The target is MazF, an archaeal protein annotated as a transcriptional modulator of MazE/toxin.

Target sequence: MQKTSSNFREGDVVVLELPFTDLIGKKLRPVLVLSSEKLNKISRDLIVAKISSSKQLEDFEVELKPEDLEEGKLKKISYIHCHSIFTVEKNLVLKKVGRVKDRKLSEVKSIIKAIFNLG

Starting binder: GLLNLAGAGDVGDLPAPTLKEFRAFLKKMQKLYKEMKADPKNAEKIIEKYAKEIAKYPSEYLRRQFYEVAKIFMLLLEFPDLDQ

This is the structural model for those sequences.
């Protein structure tokens, strides 16, 4: 058990290592960190949104292009799935691979607030 | 406790629900949050009530997503500044 650092900030793009349910090993899942640095310092978990090159519920997805990154690189256009939000333990984070620009993060947060009717 | 809610994690490659199913799910989640805010002492019991309804949904995506959303709603009650 590690009590060390949550260097994670909202807007970070990280890769999770998640087990497959079908026993074909593990998958790597890029996600966008939504939880604030303040919360991340005190919580074991991050709140994240799925990032994928595939569309599922297009009206609730935000396009992520390479130019939307402040740090890191994308190989191809991806989509932030605002409909696929979950919590994950920090110890499942394999690595940080980037960070979105503030404008993109604000766009994502606005959509999430709207779909759950948050104040 | 609520910190041990089932369904934590990525919904992954589960088939997406139809748009109609997802919109209905969102309305139900909005109602859940409103009830939780109105009676925070009973938030976990309120979540359990809604969980029984959601368990009948044919979409596994929505059944799993429910617990993630409920967990986020509990965090919003504990840390109201996040609601801003």
């Amino acid at each position: 058990m590690q009590k060390t650092s949550s260097n994670f900030r909202e807007g970070d793009v990280v890769v999770l290592e998640l087990p497959f349910t079908d026993l074909i090993g593990k998958k790597l899942r890029p996600v966008l960190v939504l939880s604030s640095e303040k919360l991340n310092k005190i919580s074991r978990d991050l709140i994240v949104a799925k990032i994928s090159s595939s569309k599922q519920l297009e009206d609730f997805e935000v396009e992520l292009k390479p130019e939307d990154l402040e740090e890191g690189k994308l190989k191809k256009i991806s989509y932030i799935h605002c409909h696929s939000i979950f919590t994950v333990e920090k110890n499942l984070v394999l690595k940080k691979v980037g960070r979105v620009k503030d404008r993109k993060l604000s766009e994502v947060k606005s959509i999430i607030k709207a779909i759950f009717n948050l104040g | 406790g609520l910190l041990n809610l089932a369904g934590a994690g990525d919904v992954g490659d589960l088939p997406a629900p139809t748009l109609k199913e997802f919109r209905a799910f969102l309305k139900k989640m909005q109602k859940l949050y409103k009830e939780m805010k109105a009676d925070p002492k009973n938030a976990e019991k309120i979540i359990e009530k809604y969980a029984k309804e959601i368990a009948k949904y044919p979409s596994e995506y929505l059944r799993r997503q429910f617990y993630e959303v409920a967990k986020i709603f509990m965090l919003l009650l504990e840390f109201p500044d996040l609601d801003q």

The structures and binding changes described here all come from computational prediction and scoring, with nothing measured at the bench.

The first trial, p.Gln65Ile in the binder's fourth helix, is inferior to the starting design by the score. Gln65 hydrogen-bonds to the backbone of target Ile85, which an isoleucine side chain cannot do. Losing that bond is the likely cost, although the variant has no reliable pose to inspect.

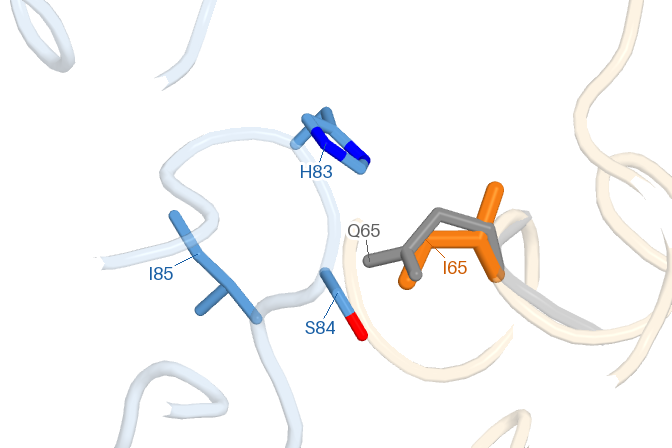
The p.Gln65Ile swap, with the old side chain in gray, the new one in orange, and target His83, Ser84 and Ile85 in blue. Only one of the repeated predictions is pictured each time, with dashes for its possible hydrogen bonds; the text counts only contacts that most of the models share.

With p.Glu68Asp and p.Lys71Asp together, predicted binding is reduced. Both original residues hydrogen-bond to target Thr87, and binder Glu68 also lies against target Phe86. The swaps shorten both side chains and reverse one charge, but the variant cannot be placed confidently, and neither swap can be singled out.

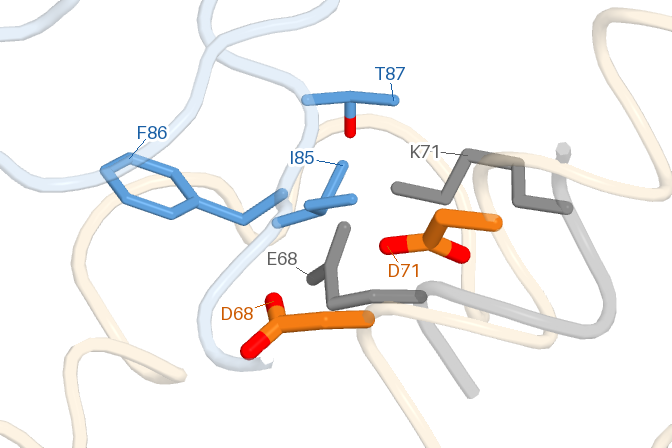
The p.Glu68Asp and p.Lys71Asp swaps beside target Ile85, Phe86 and Thr87.

Pairing p.Leu14Gln with p.Glu68Leu also reduces predicted binding. Binder Leu14 bonds to target Gln56 through its backbone, which glutamine could in principle preserve, whereas leucine at 68 has no polar group to offer target Thr87. With the pose uncertain, the cause remains open.

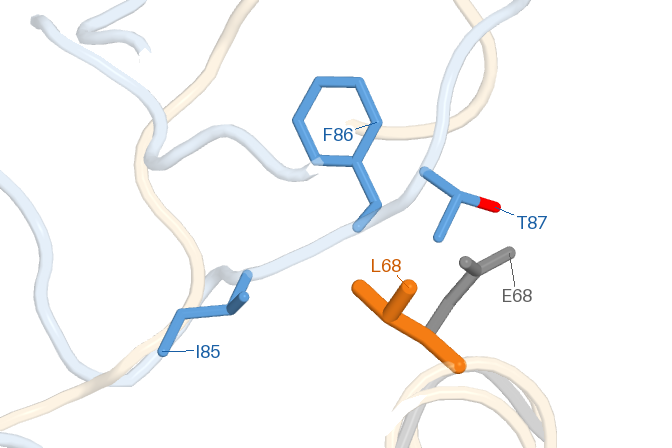
The p.Glu68Leu swap, laid onto the earlier pose, near target Ile85, Phe86 and Thr87.

Two loop swaps, p.Ala16Asn and p.Gln84Asp, give a variant that is inferior by the score. Binder Ala16 nestles against target Gln56 and Leu57, and the backbone of binder Gln84 bonds to target Lys113. Asparagine may fit poorly in alanine's place, but there is no dependable pose to check this against.

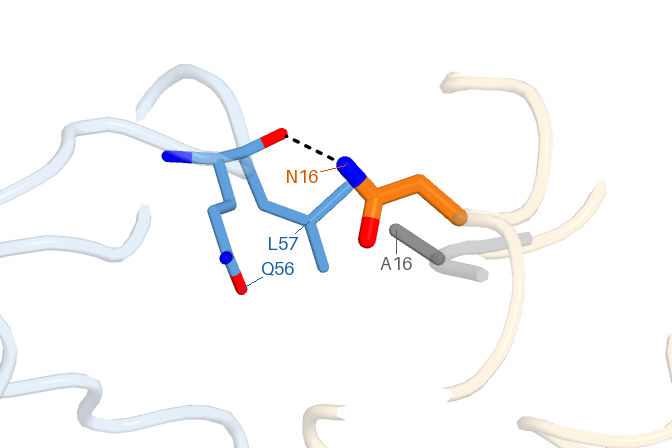
The p.Ala16Asn swap next to target Gln56 and Leu57.

Back in the fourth helix, p.Val69Ile leaves predicted binding essentially unchanged. Either side chain rests on target Phe116, so the extra carbon seems to be accommodated without adding much. A salt bridge appears between binder Asp13 and target Lys27, with no evident benefit.

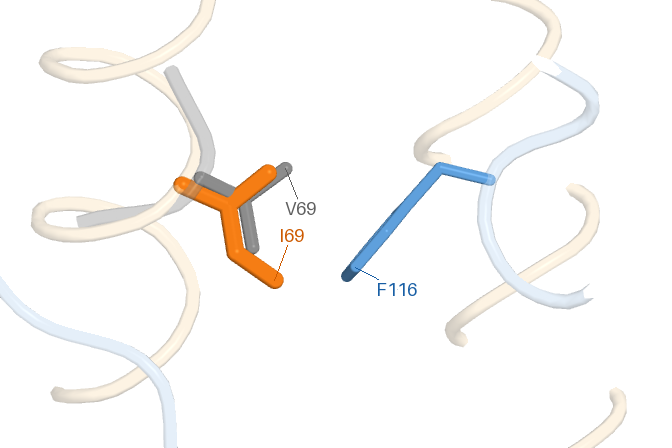
The p.Val69Ile swap beside target Phe116.

In the second helix, p.Leu26Met with p.Gln30Thr scores about level with the start. Methionine keeps leucine's contacts with target Phe60 and Ile115 but loses Phe116. Gln30 hydrogen-bonds to the target backbone at Ile115, and threonine does so at Phe116 instead. The pose shifts and binder Phe22 reaches target Ile115, so gains and losses may cancel.

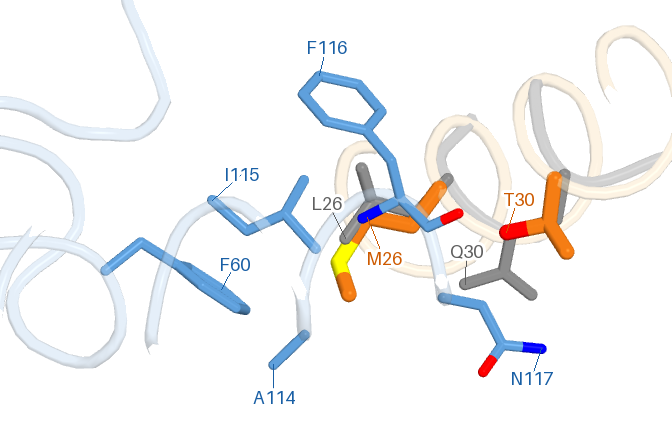
The p.Leu26Met and p.Gln30Thr swaps among target Phe60, Ile115, Phe116 and Asn117.

Combining p.Pro17Thr and p.Ile72Tyr reduces predicted binding sharply. Binder Pro17 leans on target Leu57, while binder Ile72 sits against target Ile47 and Ile85. Removing proline could loosen the loop, and tyrosine could push a hydroxyl into a nonpolar patch, but no trustworthy pose distinguishes these possibilities. The starting sequence remains the best design so far.

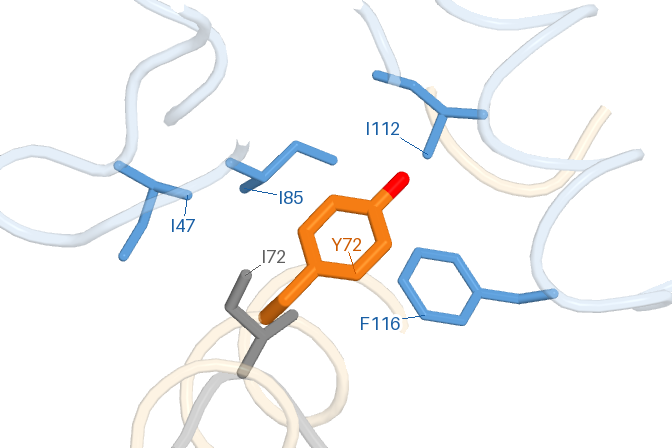
The p.Ile72Tyr swap with target Ile47, Ile85, Ile112 and Phe116.

Near the binder's C-terminus, p.Asp83Phe is far superior by the score. The aspartate only grazes target Leu118 and Gly119. Phenylalanine settles against target Leu34, Ile112 and Leu118, and its backbone hydrogen-bonds to target Lys113. The gain probably comes from covering a hydrophobic patch that a carboxylate cannot use. Elsewhere, binder Phe73 meets target Leu118, and binder Asp13 engages target Thr21 and Lys27. This swap is carried forward.

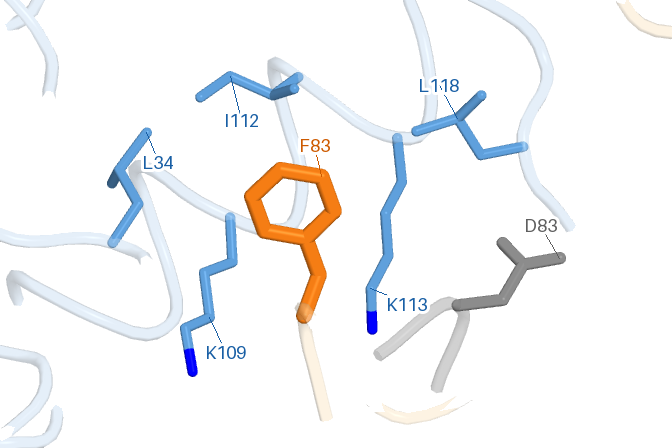
The p.Asp83Phe swap, with the old binder laid onto the new pose, near target Leu34, Ile112, Lys113 and Leu118.

On that background, p.Leu75Lys improves predicted binding. Lysine retains leucine's contact with target Ile47, presumably through its hydrocarbon stem. Binder Lys71 loses its hydrogen bond to target Thr87, while binder Leu82 gains a backbone-to-backbone bond with target Ser36. These exchanges do not clearly explain the gain, but the variant becomes the best design so far.

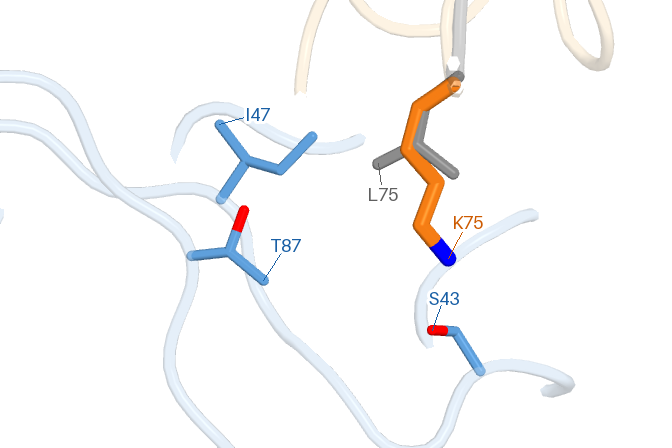
The p.Leu75Lys swap beside target Ser43, Ile47 and Thr87.

Adding p.Leu26Ala and p.Glu68Asn gives a design that is superior by the score. Alanine gives up leucine's packing against target Phe60, Ile115 and Phe116, keeping only a glancing touch on Ile115. Asparagine stays against target Phe86 but lacks glutamate's bond to the backbone of target Thr87. Farther away, binder Asp10 gains packing with target Lys27 and Phe86, and binder Asp13 with target Phe20, while a few other contacts lapse. Smaller side chains may let the binder settle differently, but the local contacts do not account for the result, and neither swap can take the credit alone. Both are kept.

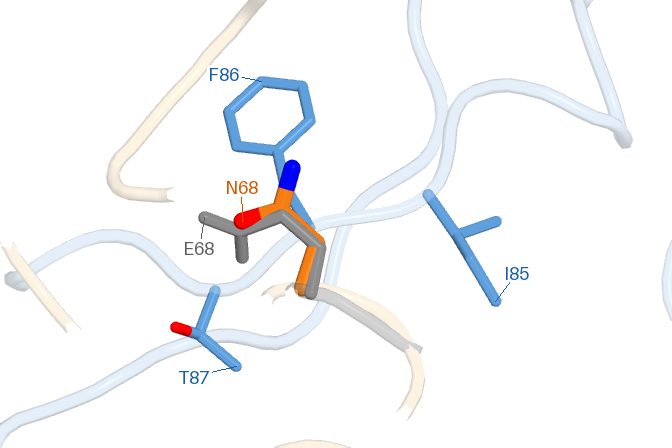
The p.Glu68Asn swap alongside target Ile85, Phe86 and Thr87.

Against this new best design so far, p.Ala16Pro makes no appreciable difference to predicted binding. Proline touches target Gln56 as alanine does, although binder Leu14 loses its backbone bond to that residue. Either compact side chain appears acceptable here.

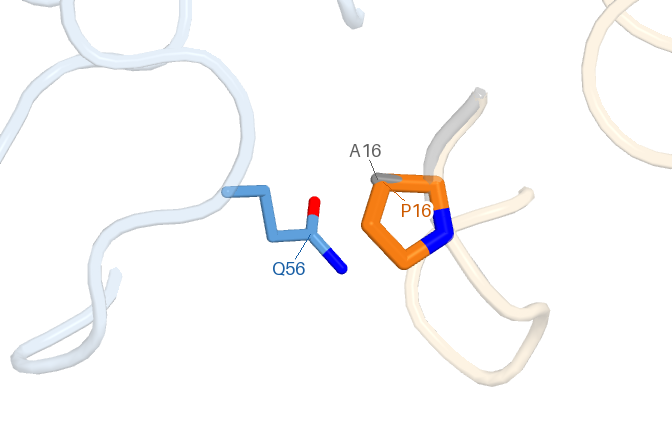
The p.Ala16Pro swap next to target Gln56.

Predicted binding is likewise about unchanged by p.Leu19Val in the second helix. Leucine lies against target Asp59 and Phe60, which the shorter valine scarcely reaches, suggesting that this packing contributes little.

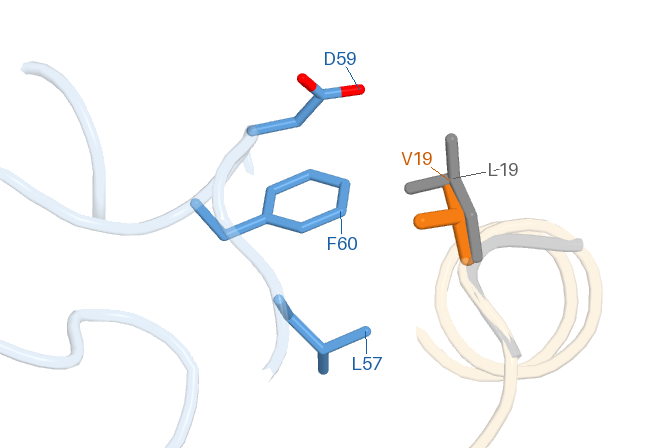
The p.Leu19Val swap near target Leu57, Asp59 and Phe60.

The trial of p.Leu19Pro with p.Phe79Ala comes out roughly even by the score. Proline contacts target Leu57 in place of Asp59 and Phe60, and alanine abandons phenylalanine's contacts with target Leu39 and Ile42. Binder Asp13 also lets go of target Thr21. These contacts look dispensable, unless one swap compensates for the other.

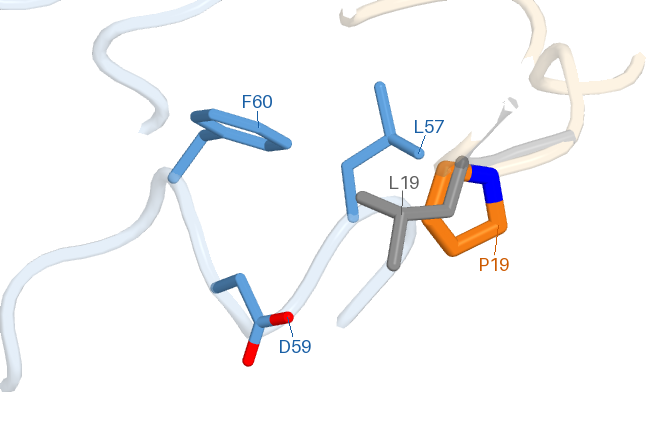
The p.Leu19Pro swap with target Leu57, Asp59 and Phe60.

When p.Thr18Trp accompanies p.Tyr61His, predicted binding is reduced. Tryptophan rests on target Leu57, which threonine hardly touches. Histidine, however, loses tyrosine's hydrogen bond to target His83 and finds no stable partner, and binder Asp10 loses its salt bridge to target Lys27. The shorter reach at 61 is a plausible cause, though the bulky tryptophan could also be responsible.

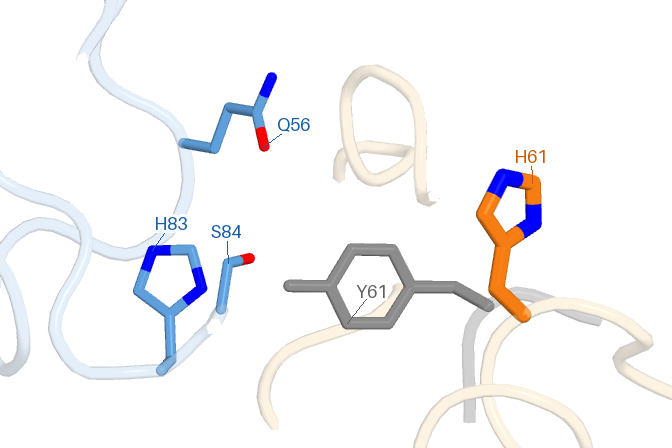
The p.Tyr61His swap near target Gln56, His83 and Ser84.

With p.Ile72Phe, predicted binding holds about steady. The ring keeps isoleucine's contacts with target Ile47 and Ile85 and trades target Phe86 for Leu118. The binder's tail gains contacts while its Asp13 and Leu14 lose some. An aromatic ring evidently fits in this background, so the earlier result with tyrosine may reflect its hydroxyl, the accompanying p.Pro17Thr or the different background.

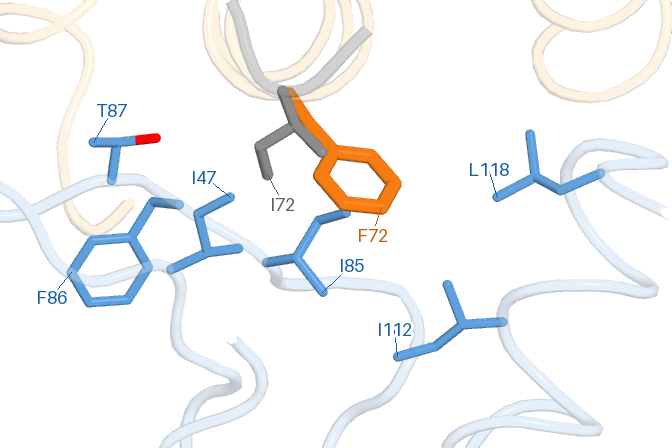
The p.Ile72Phe swap among target Ile47, Ile85, Phe86 and Leu118.

In the first helix, p.Gly7Ala is effectively neutral by the score. That fits its location, since neither glycine nor alanine makes a persistent contact with the target.

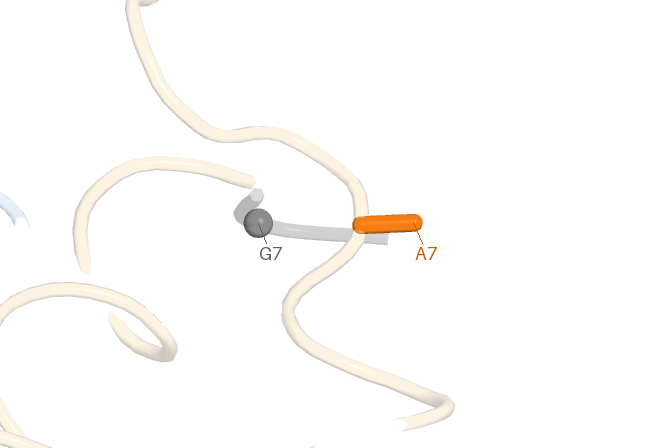
The p.Gly7Ala swap, with the old binder laid onto the new pose and no target residue close enough to draw.

The p.Phe83Met swap leaves predicted binding much as it was. Methionine lies against target Ile112, giving up phenylalanine's packing with target Leu34, Lys113 and Leu118 and the backbone bond to Lys113. A flexible nonpolar side chain thus serves about as well as the ring, suggesting that hydrophobic character matters more here than exact shape.

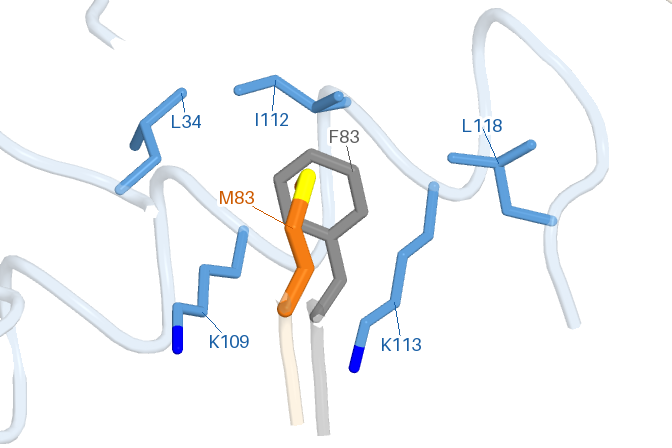
The p.Phe83Met swap beside target Leu34, Ile112, Lys113 and Leu118.

The best design overall carries p.Leu26Ala, p.Glu68Asn, p.Leu75Lys and p.Asp83Phe. It is far superior to the start by the score, and its interface is predicted with confidence.

Final binder: GLLNLAGAGDVGDLPAPTLKEFRAFAKKMQKLYKEMKADPKNAEKIIEKYAKEIAKYPSEYLRRQFYNVAKIFMKLLEFPDLFQ

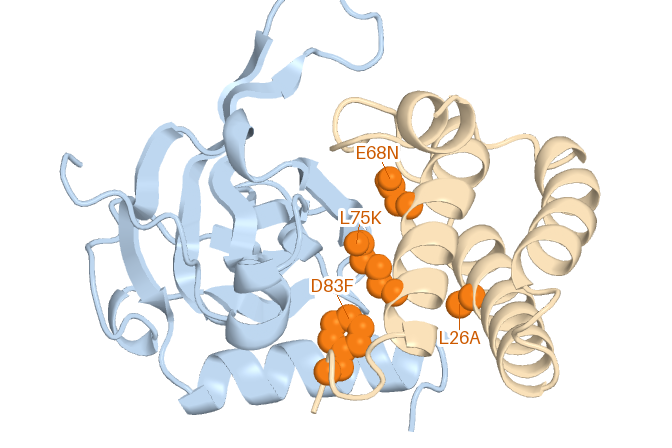
The whole final complex, with the target pale blue, the binder pale orange and the side chains that differ from the start as orange spheres.

Against MazF, the predictions most clearly favor a sizeable hydrophobic side chain at binder position 83, phenylalanine or methionine, facing the patch around target Leu34, Ile112 and Leu118. They also prefer lysine to leucine at binder 75, where in the final complex it both touches target Ile47 and forms a salt bridge with target Asp45. Binder Ala26 and Asn68 are favored as a pair.

The rest of the modelled interface combines nonpolar packing with well-placed polar groups. Binder Phe22 covers target Leu57 and Phe60, valine or isoleucine at binder 69 meets target Phe116, and isoleucine or phenylalanine at binder 72 meets target Ile47 and Ile85. Binder Gln65 is worth keeping for its bonds to the target backbone, as are, on weaker evidence from paired swaps, binder Tyr61 and Lys71 for their bonds to target His83 and Thr87. Binder positions 7, 19 and probably 79 allow more freedom.

The predictions argue against aspartate at binder 83 and isoleucine at 65. They also disfavor aspartates at both 68 and 71, and the binder pairs Gln14 with Leu68, Asn16 with Asp84, Trp18 with His61, and especially Thr17 with Tyr72.